Editing a nanobody against an SMI1/KNR4 family protein

The target, an SMI1/KNR4 family protein from an unclassified Butyrivibrio: MNVFNLINKKYKEKISLQEPLNCDDTLPKELIAILGHSNGIMEIMIHPKTGEMMEIGWIIYPYDEIKKWSSYYQNKYGLSGVVFSDDGAGNPFYLFDGKVYEYDPIDNESELIADSLEEFFRN

The starting binder, a 117-residue nanobody: QVQLQESGGGLVQPGGSLRLSCAASGFTFSIRAMRWYRQAPGEEREFVAFITSSGGRTNYADSVKGRFTISRDNGKNTLYLQMNSLKPEDTAVYFCVAPGRFGDFSWGQGTQVTVSS

Structure prediction before any mutation:
Amino acid sequence: MNVFNLINKKYKEKISLQEPLNCDDTLPKELIAILGHSNGIMEIMIHPKTGEMMEIGWIIYPYDEIKKWSSYYQNKYGLSGVVFSDDGAGNPFYLFDGKVYEYDPIDNESELIADSLEEFFRN
Amino acid sequence: QVQLQESGGGLVQPGGSLRLSCAASGFTFSIRAMRWYRQAPGEEREFVAFITSSGGRTNYADSVKGRFTISRDNGKNTLYLQMNSLKPEDTAVYFCVAPGRFGDFSWGQGTQVTVSS
Repeated sequence: MNVFNLINKKYKEKISLQEPLNCDDTLPKELIAILGHSNGIMEIMIHPKTGEMMEIGWIIYPYDEIKKWSSYYQNKYGLSGVVFSDDGAGNPFYLFDGKVYEYDPIDNESELIADSLEEFFRN
Repeated sequence: QVQLQESGGGLVQPGGSLRLSCAASGFTFSIRAMRWYRQAPGEEREFVAFITSSGGRTNYADSVKGRFTISRDNGKNTLYLQMNSLKPEDTAVYFCVAPGRFGDFSWGQGTQVTVSS
């Protein structure tokens, strides 16, 4: 099952899909494939106090945000990799050499989270 | 529907222990950092503990360092707070907190912890 289908099947009522984007970029092929289905995947939920739909954050950034944040973390912190999401608390997730890492800019530490993007979303 | 449901609070004597749980549903728990906050009577909500999505990094308020341990089980969508060596000043309602975009944090209903002899 490709990564887009894994996310969509697991979370379909808790996500907002976007218009697809076919990009001819040097991004990792697994991200290009996801963007080809949806240019970013926004996680949503119902606010417990107001009952309104609330955006939690990107599960997968849209293309422009991937480029923006990858460049930002490279320029400011020297981070090498493709930033595709974050944890909602200022700690980005990024792909490097096919593996998923979480970066903590406060402590300047990276942690290996998963050996592939598929494994990252399988759990 | 999004829910953060705390449990495990109660009345305990000083020096005792409690373990709080927070059952999370309605969002992708495994990729979100989580926090515990508390609110004592007449006071503002106070940060207690923080944990990254993987559980690999944690931070604590100075007042609880060495006594409290935050943890998570991403397979069960559950956040925990192990509270040891409890003191009367730990008496508060404890809240599980998830991040939201634009500073719209999601809070649980809270669980009361009372430390009294």

The site mixes acidic target residues (Glu43, Glu102, Asp104, Glu111) with hydrophobic ones (Met45, Ile59, Phe93, Phe120) and a loop running from Asp87 to Ala89. Numbering is sequential along each chain, with no antibody scheme applied. The structures are models, so every effect on binding is a prediction rather than a measurement. Each candidate is made from the best design so far, the incumbent, and compared with it.

1. Binder Gly26 in CDR1 grazes target Lys14, Arg35 in CDR1 grazes target Ala89, and Thr52 in CDR2 brushes target Asn91 and Glu102. Where does G26S/R35K/T52A land relative to the starting design? Result: far above it in predicted binding, and all three edits carry forward. Ser26 hydrogen-bonds to target Glu43, while Lys35 and Ala52 make no lasting contact. The pose shifts, bringing binder Phe27 against target Tyr11 and binder Thr28 against target Ile59. No single edit can take the credit.

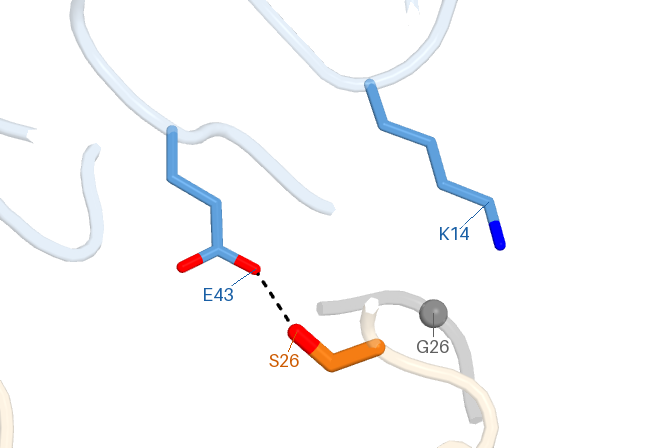
G26S near target Lys14 and Glu43, with the old side chain gray, the new one orange and target residues blue. Here and below, any dashes link polar atoms that lie close in one sampled model; the text follows the consensus of the predictions, so the two can differ.

2. Binder Ser26 hydrogen-bonds to target Glu43. In CDR2, Ser53 hydrogen-bonds to target Glu102, and Arg57 forms salt bridges with target Glu102, Asp104 and Glu111. Is S26T/S53D/R57S a better or worse binder to order? Result: far worse, as predicted, with no reliable placement on the target. Removing a positive charge and adding a negative one beside an acidic patch is a plausible cause.

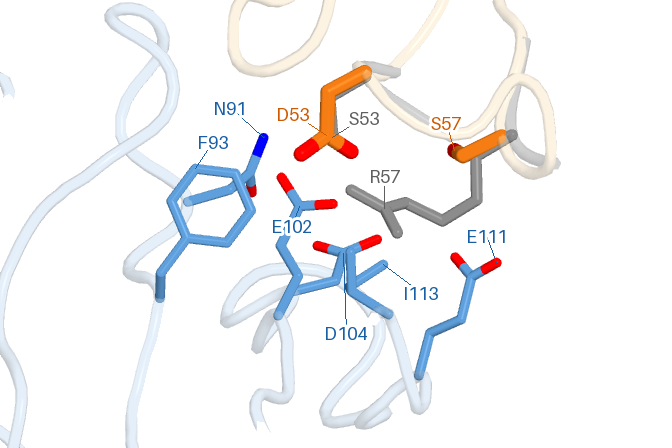
R57S and S53D, overlaid on the earlier pose, near target Glu102, Asp104 and Glu111.

3. Binder Ser26 hydrogen-bonds to target Glu43 and Ser54 in CDR2 to target Glu111, while Met34 in CDR1 has no stable contact. Would S26G/M34Y/S54N help or hurt? Result: it is predicted to hurt badly, and the binding mode becomes uncertain. Position 34 usually faces a nanobody's core, where tyrosine might distort CDR1, but the edits cannot be separated here.

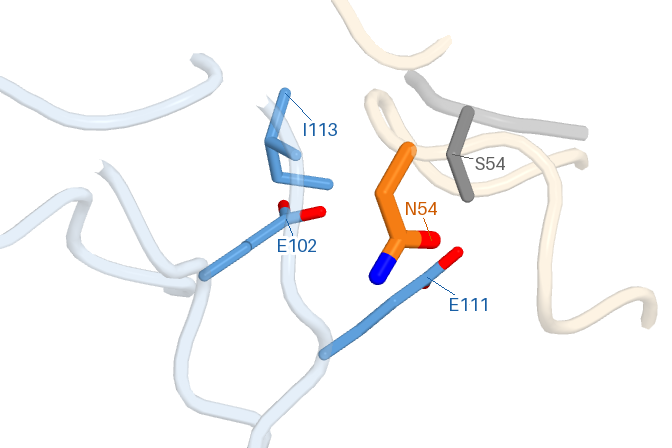
S54N, overlaid on the earlier pose, near target Glu102, Glu111 and Ile113.

4. Binder Ile31 in CDR1 rests against target Phe93 and Phe120, Phe50 in CDR2 skims target Ala89 and Asn91, and Phe105 in CDR3 leans on target Met54. What is I31L/F50P/F105T likely to do to binding? Result: likely diminish it sharply, with no convincing complex modelled. Two aromatic rings disappear, and proline may disturb the strand leading into CDR2.

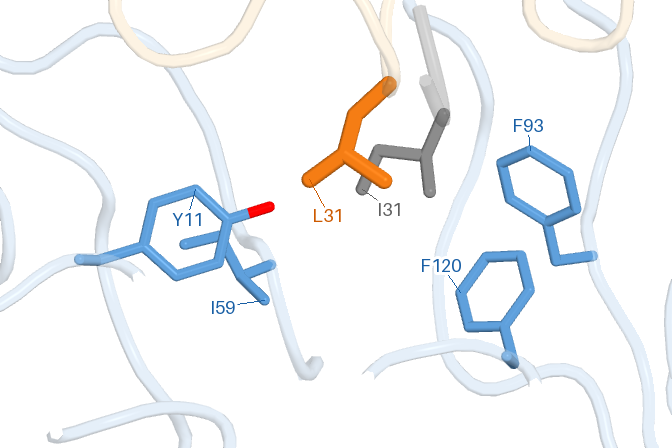
I31L near target Tyr11, Ile59, Phe93 and Phe120.

5. Binder Ser54 offers its hydroxyl to target Glu111. What does S54A do to the interaction? Result: nothing notable; predicted binding holds and the incumbent stays. Ala54 only brushes target Glu111 and Ile113, which suggests that this hydrogen bond is dispensable.

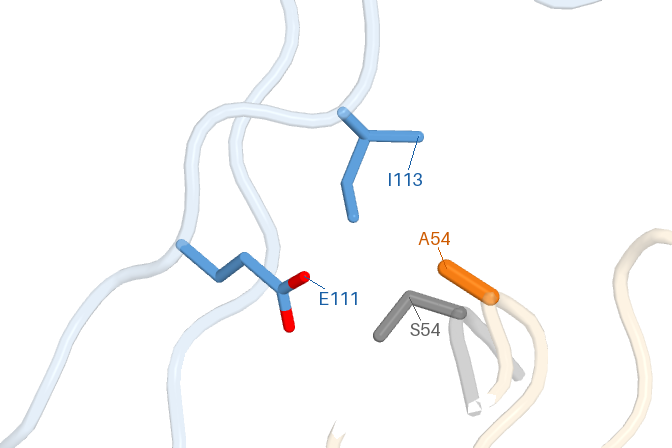
S54A beside target Glu111 and Ile113.

6. Binder Pro99 in CDR3 lies against target Gly88 and Ala89. Where does P99N land relative to the incumbent? Result: below it in predicted binding. Asn99 touches the same residues, so local contacts do not explain the drop. Proline's rigidity may help shape CDR3. Elsewhere, binder Ser26 trades its bond to target Glu43 for contact with target Lys14.

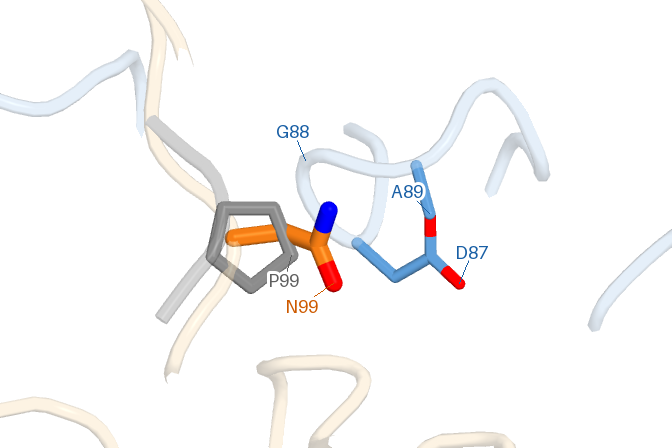
P99N beside target Asp87, Gly88 and Ala89.

7. Binder Ser26 hydrogen-bonds to target Glu43, while neither Met34 nor CDR3's Gly103 holds a contact. Should S26G/M34Y/G103P bind better or worse? Result: much worse in the prediction, which finds no dependable pose. Proline could restrict a bend that glycine allows, although the S26G/M34Y pair shared with candidate 3 is also suspect.

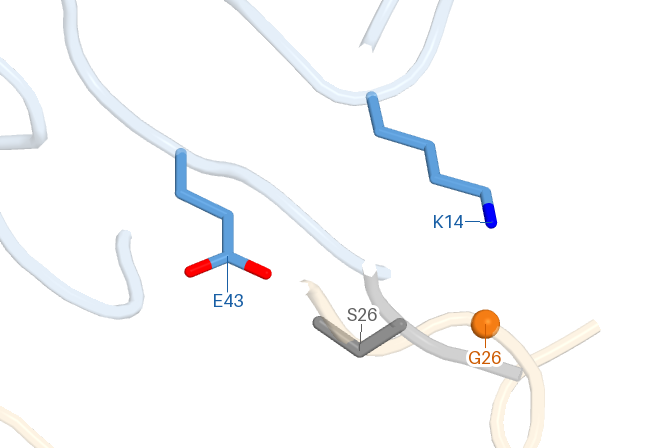
S26G near target Lys14 and Glu43.

8. In CDR1, binder Phe27 touches target Tyr11 and Ile59, Thr28 touches target Ile59 and hydrogen-bonds to target Glu43, and Arg32 forms a salt bridge with that same glutamate. Would F27M/T28I/R32D help or hurt? Result: hurt, with a large predicted loss and no clear docking position. Target Glu43 would lose a hydroxyl partner and face a like charge, which may account for it.

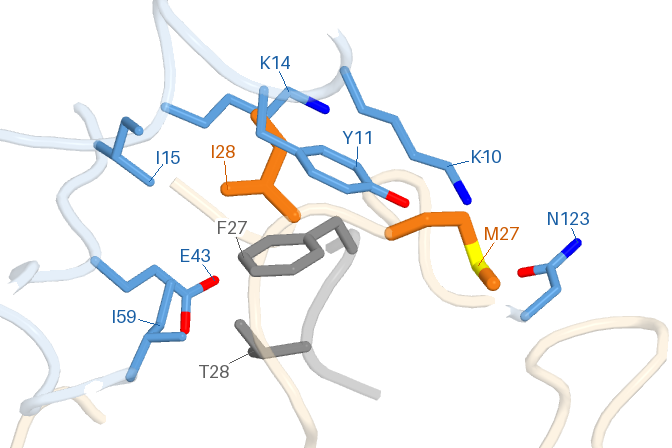
F27M and T28I, overlaid on the earlier pose, near target Tyr11, Glu43 and Ile59.

9. Binder Phe27 contacts target Tyr11 and Ile59, Ile31 contacts target Phe93 and Phe120, and Phe105 contacts target Met54. What is F27Y/I31L/F105Y likely to do? Result: likely weaken binding greatly, leaving the modelled pose unresolved. The edits look conservative, but added hydroxyls and altered branching may fit poorly on these hydrophobic surfaces. I31L also appears in candidate 4, again with other edits.

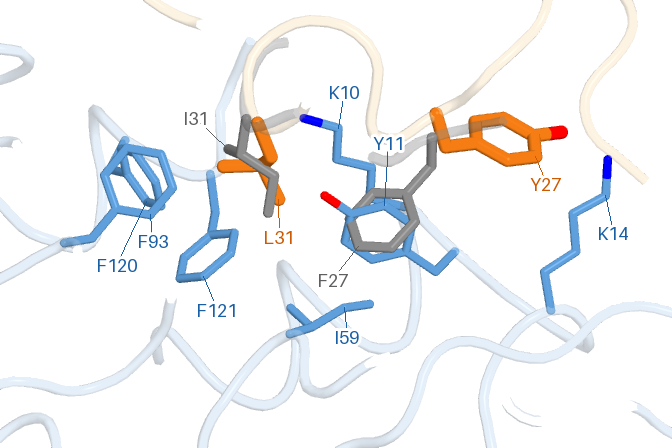
F27Y and I31L near target Tyr11, Ile59, Phe93 and Phe120.

10. Binder Ala52 in CDR2 has no persistent contact with the target. What does A52N do to the interaction? Result: it tightens the predicted interaction, and this candidate becomes the incumbent. Asn52 hydrogen-bonds to target Glu102 and Glu111. Its amide can donate to carboxylates beyond alanine's reach, which probably outweighs the contacts lost from binder Pro99 to target Gly88 and from binder Trp107 to target Met45.

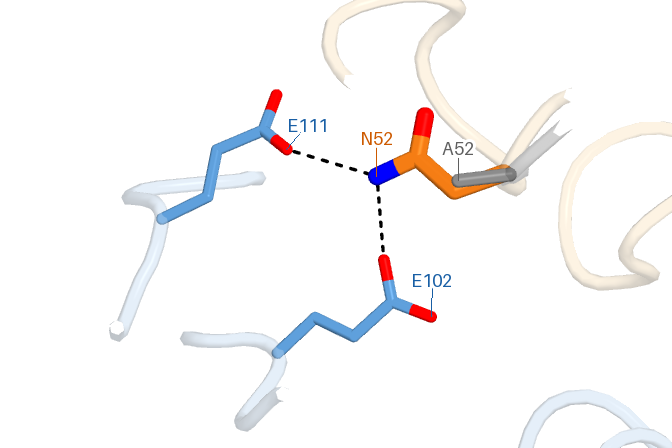
A52N beside target Glu102 and Glu111.

11. Binder Ser54 still hydrogen-bonds to target Glu111. Where does S54Y land relative to the incumbent? Result: below it in computed binding. Tyr54 gives up the bond and settles against target Ile113 and Phe120. Since alanine also lost that bond without penalty, the ring's bulk is the likelier problem.

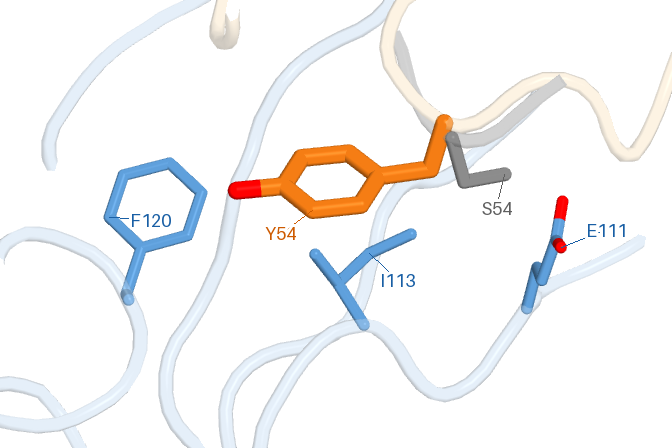
S54Y near target Glu111, Ile113 and Phe120.

12. Binder Ala33 in CDR1 nestles against target Asp87, and their backbones share a hydrogen bond. Is A33K a better or worse one to order? Result: far worse by prediction, with no trustworthy pose. Lysine might seem a natural partner for aspartate, but such a close backbone approach probably leaves no room for a long side chain.

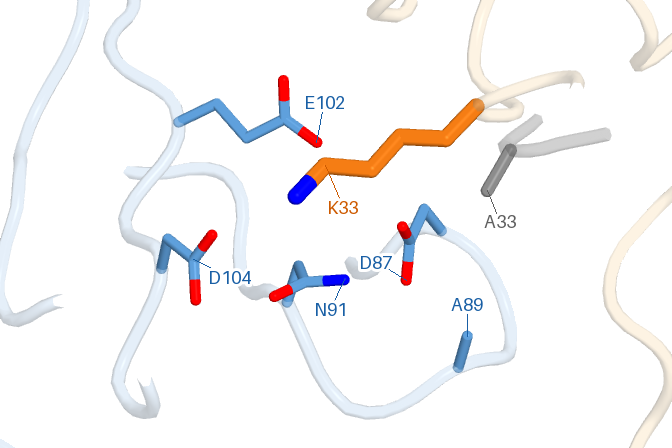
A33K near target Asp87, Ala89 and Asn91.

13. Binder Ser26 now only grazes target Glu43, Arg57 forms salt bridges with target Asp104 and Asp107, and Arg101 in CDR3 lies against target Gly57. Would S26D/R57Y/R101I help or hurt? Result: it is expected to hurt severely, and the binder finds no settled position. Losing two arginines and gaining an aspartate probably suits this acidic surface poorly, echoing candidate 2.

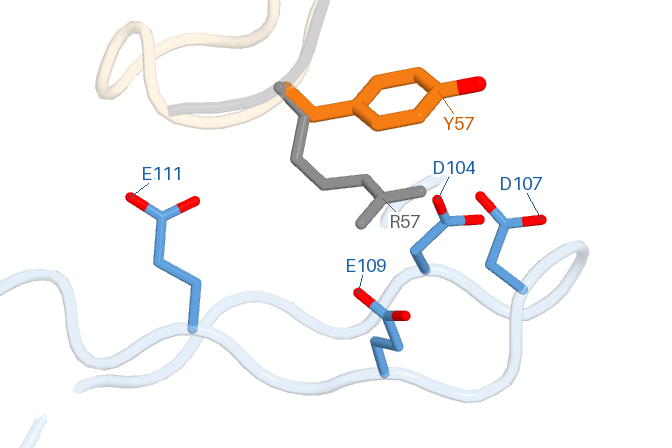
R57Y, overlaid on the earlier pose, near target Asp104, Asp107 and Glu111.

14. Binder Ser26 makes just that glancing contact with target Glu43. What is S26G alone likely to do to binding? Result: likely enhance it greatly, giving a new incumbent. The restored Gly26 merely brushes target Lys14, but other contacts form: binder Val2 with target Met45, binder Phe50 with target Ala89, and binder Pro99 with target Gly88. Binder Ile31 leaves target Ile59. Glycine's backbone freedom may let the nanobody seat better. In hindsight, suspicion in candidates 3 and 7 shifts toward M34Y and the edits at 54 and 103.

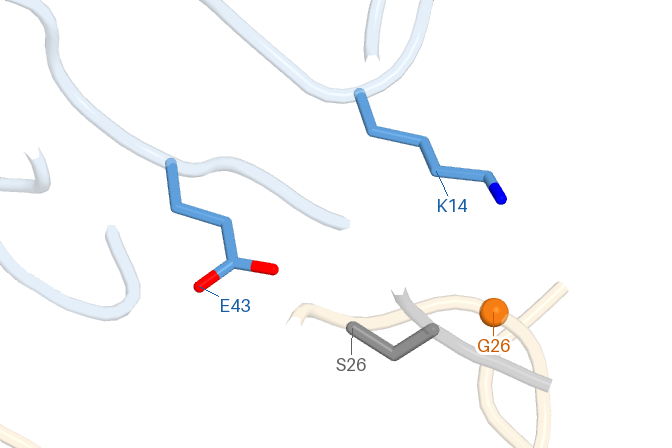
S26G beside target Lys14 and Glu43.

15. Binder Ile31 sits against target Phe120. What does I31S do to the interaction? Result: it loosens the predicted interaction. Ser31 touches target Phe93 instead, and a small polar side chain probably covers this aromatic patch less well than isoleucine.

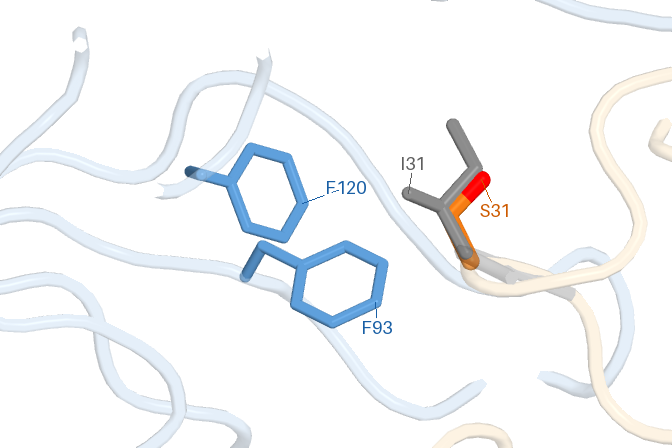
I31S beside target Phe93 and Phe120.

16. Binder Phe50 rests on target Ala89. Where does F50N land relative to the incumbent? Result: below it in modelled binding. Asn50 keeps no regular contact, suggesting that the ring supplies reach and nonpolar surface that a short amide cannot.

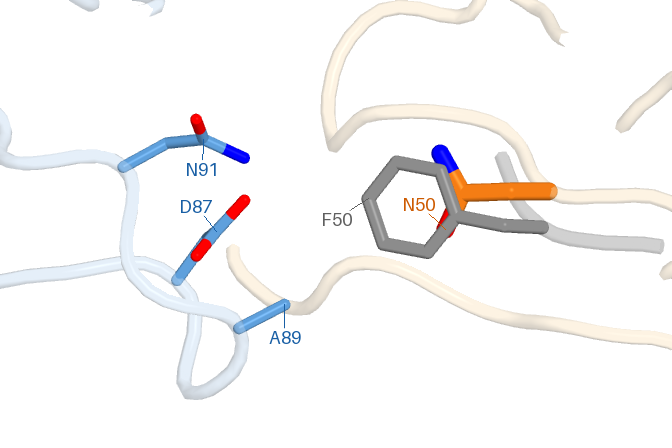
F50N near target Asp87, Ala89 and Asn91.

17. Binder Ser54 hydrogen-bonds to target Glu111. In CDR3, Phe102 lies against target Glu55, and Phe105 against target Met45 and Ile56. Should S54H/F102N/F105W bind better or worse? Result: far worse, according to the prediction. His54 touches target Ile113, Asn102 loses contact, and Trp105 moves over to target Ala89. Binder Arg101 also loses its salt bridge to target Glu65. A rearranged CDR3 may be responsible, though the ring at 54 could contribute.

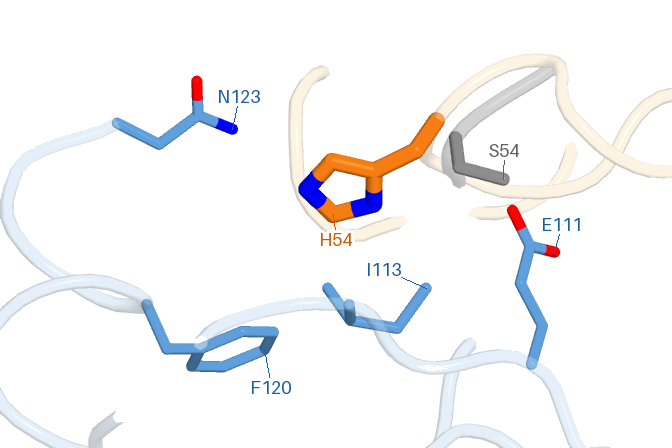
S54H near target Glu111, Ile113 and Phe120.

The best design overall is candidate 14, with a confidently modelled interface and far better predicted binding than the start. Its net edits are R35K/T52N, and R35K is never tested alone.

The final sequence: QVQLQESGGGLVQPGGSLRLSCAASGFTFSIRAMKWYRQAPGEEREFVAFINSSGGRTNYADSVKGRFTISRDNGKNTLYLQMNSLKPEDTAVYFCVAPGRFGDFSWGQGTQVTVSS

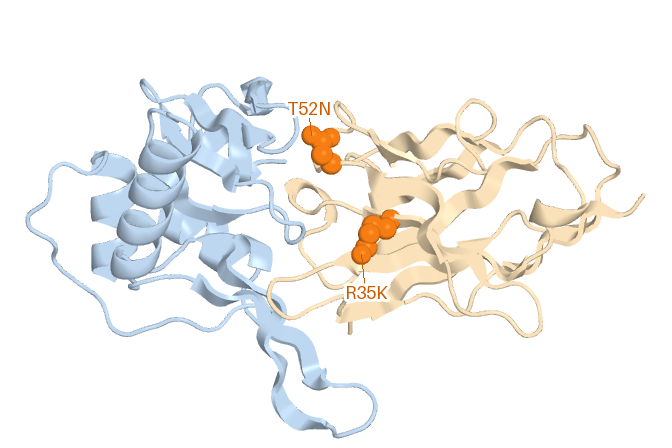
The final complex, with the target pale blue, the binder pale orange and side chains that differ from the start as orange spheres.

What does this target want? The predictions favor hydrogen-bond donors and positive charges facing its acids. Binder Asn52 and Ser53 meet target Glu102, with Asn52 also reaching target Glu111. Binder Thr28 and Arg32 meet target Glu43, Arg57 meets target Asp104 and Asp107, and Arg101 meets target Glu65. Of these, only Asn52 is supported by a single edit.

They also favor nonpolar side chains: binder Ile31 on target Phe120, Phe50 on target Ala89, Pro99 on target Gly88 and, less certainly, Phe102 and Phe105 along target Glu55, Ile56 and Met45. Small residues suit three binder positions: glycine at 26, alanine at 33, and serine or alanine at 54.

The predictions argue against bulk at 33 or 54, small polar replacements at 31, 50 or 99 and, on evidence from combined edits, tyrosine at 34 or swapping interface arginines for neutral or acidic residues.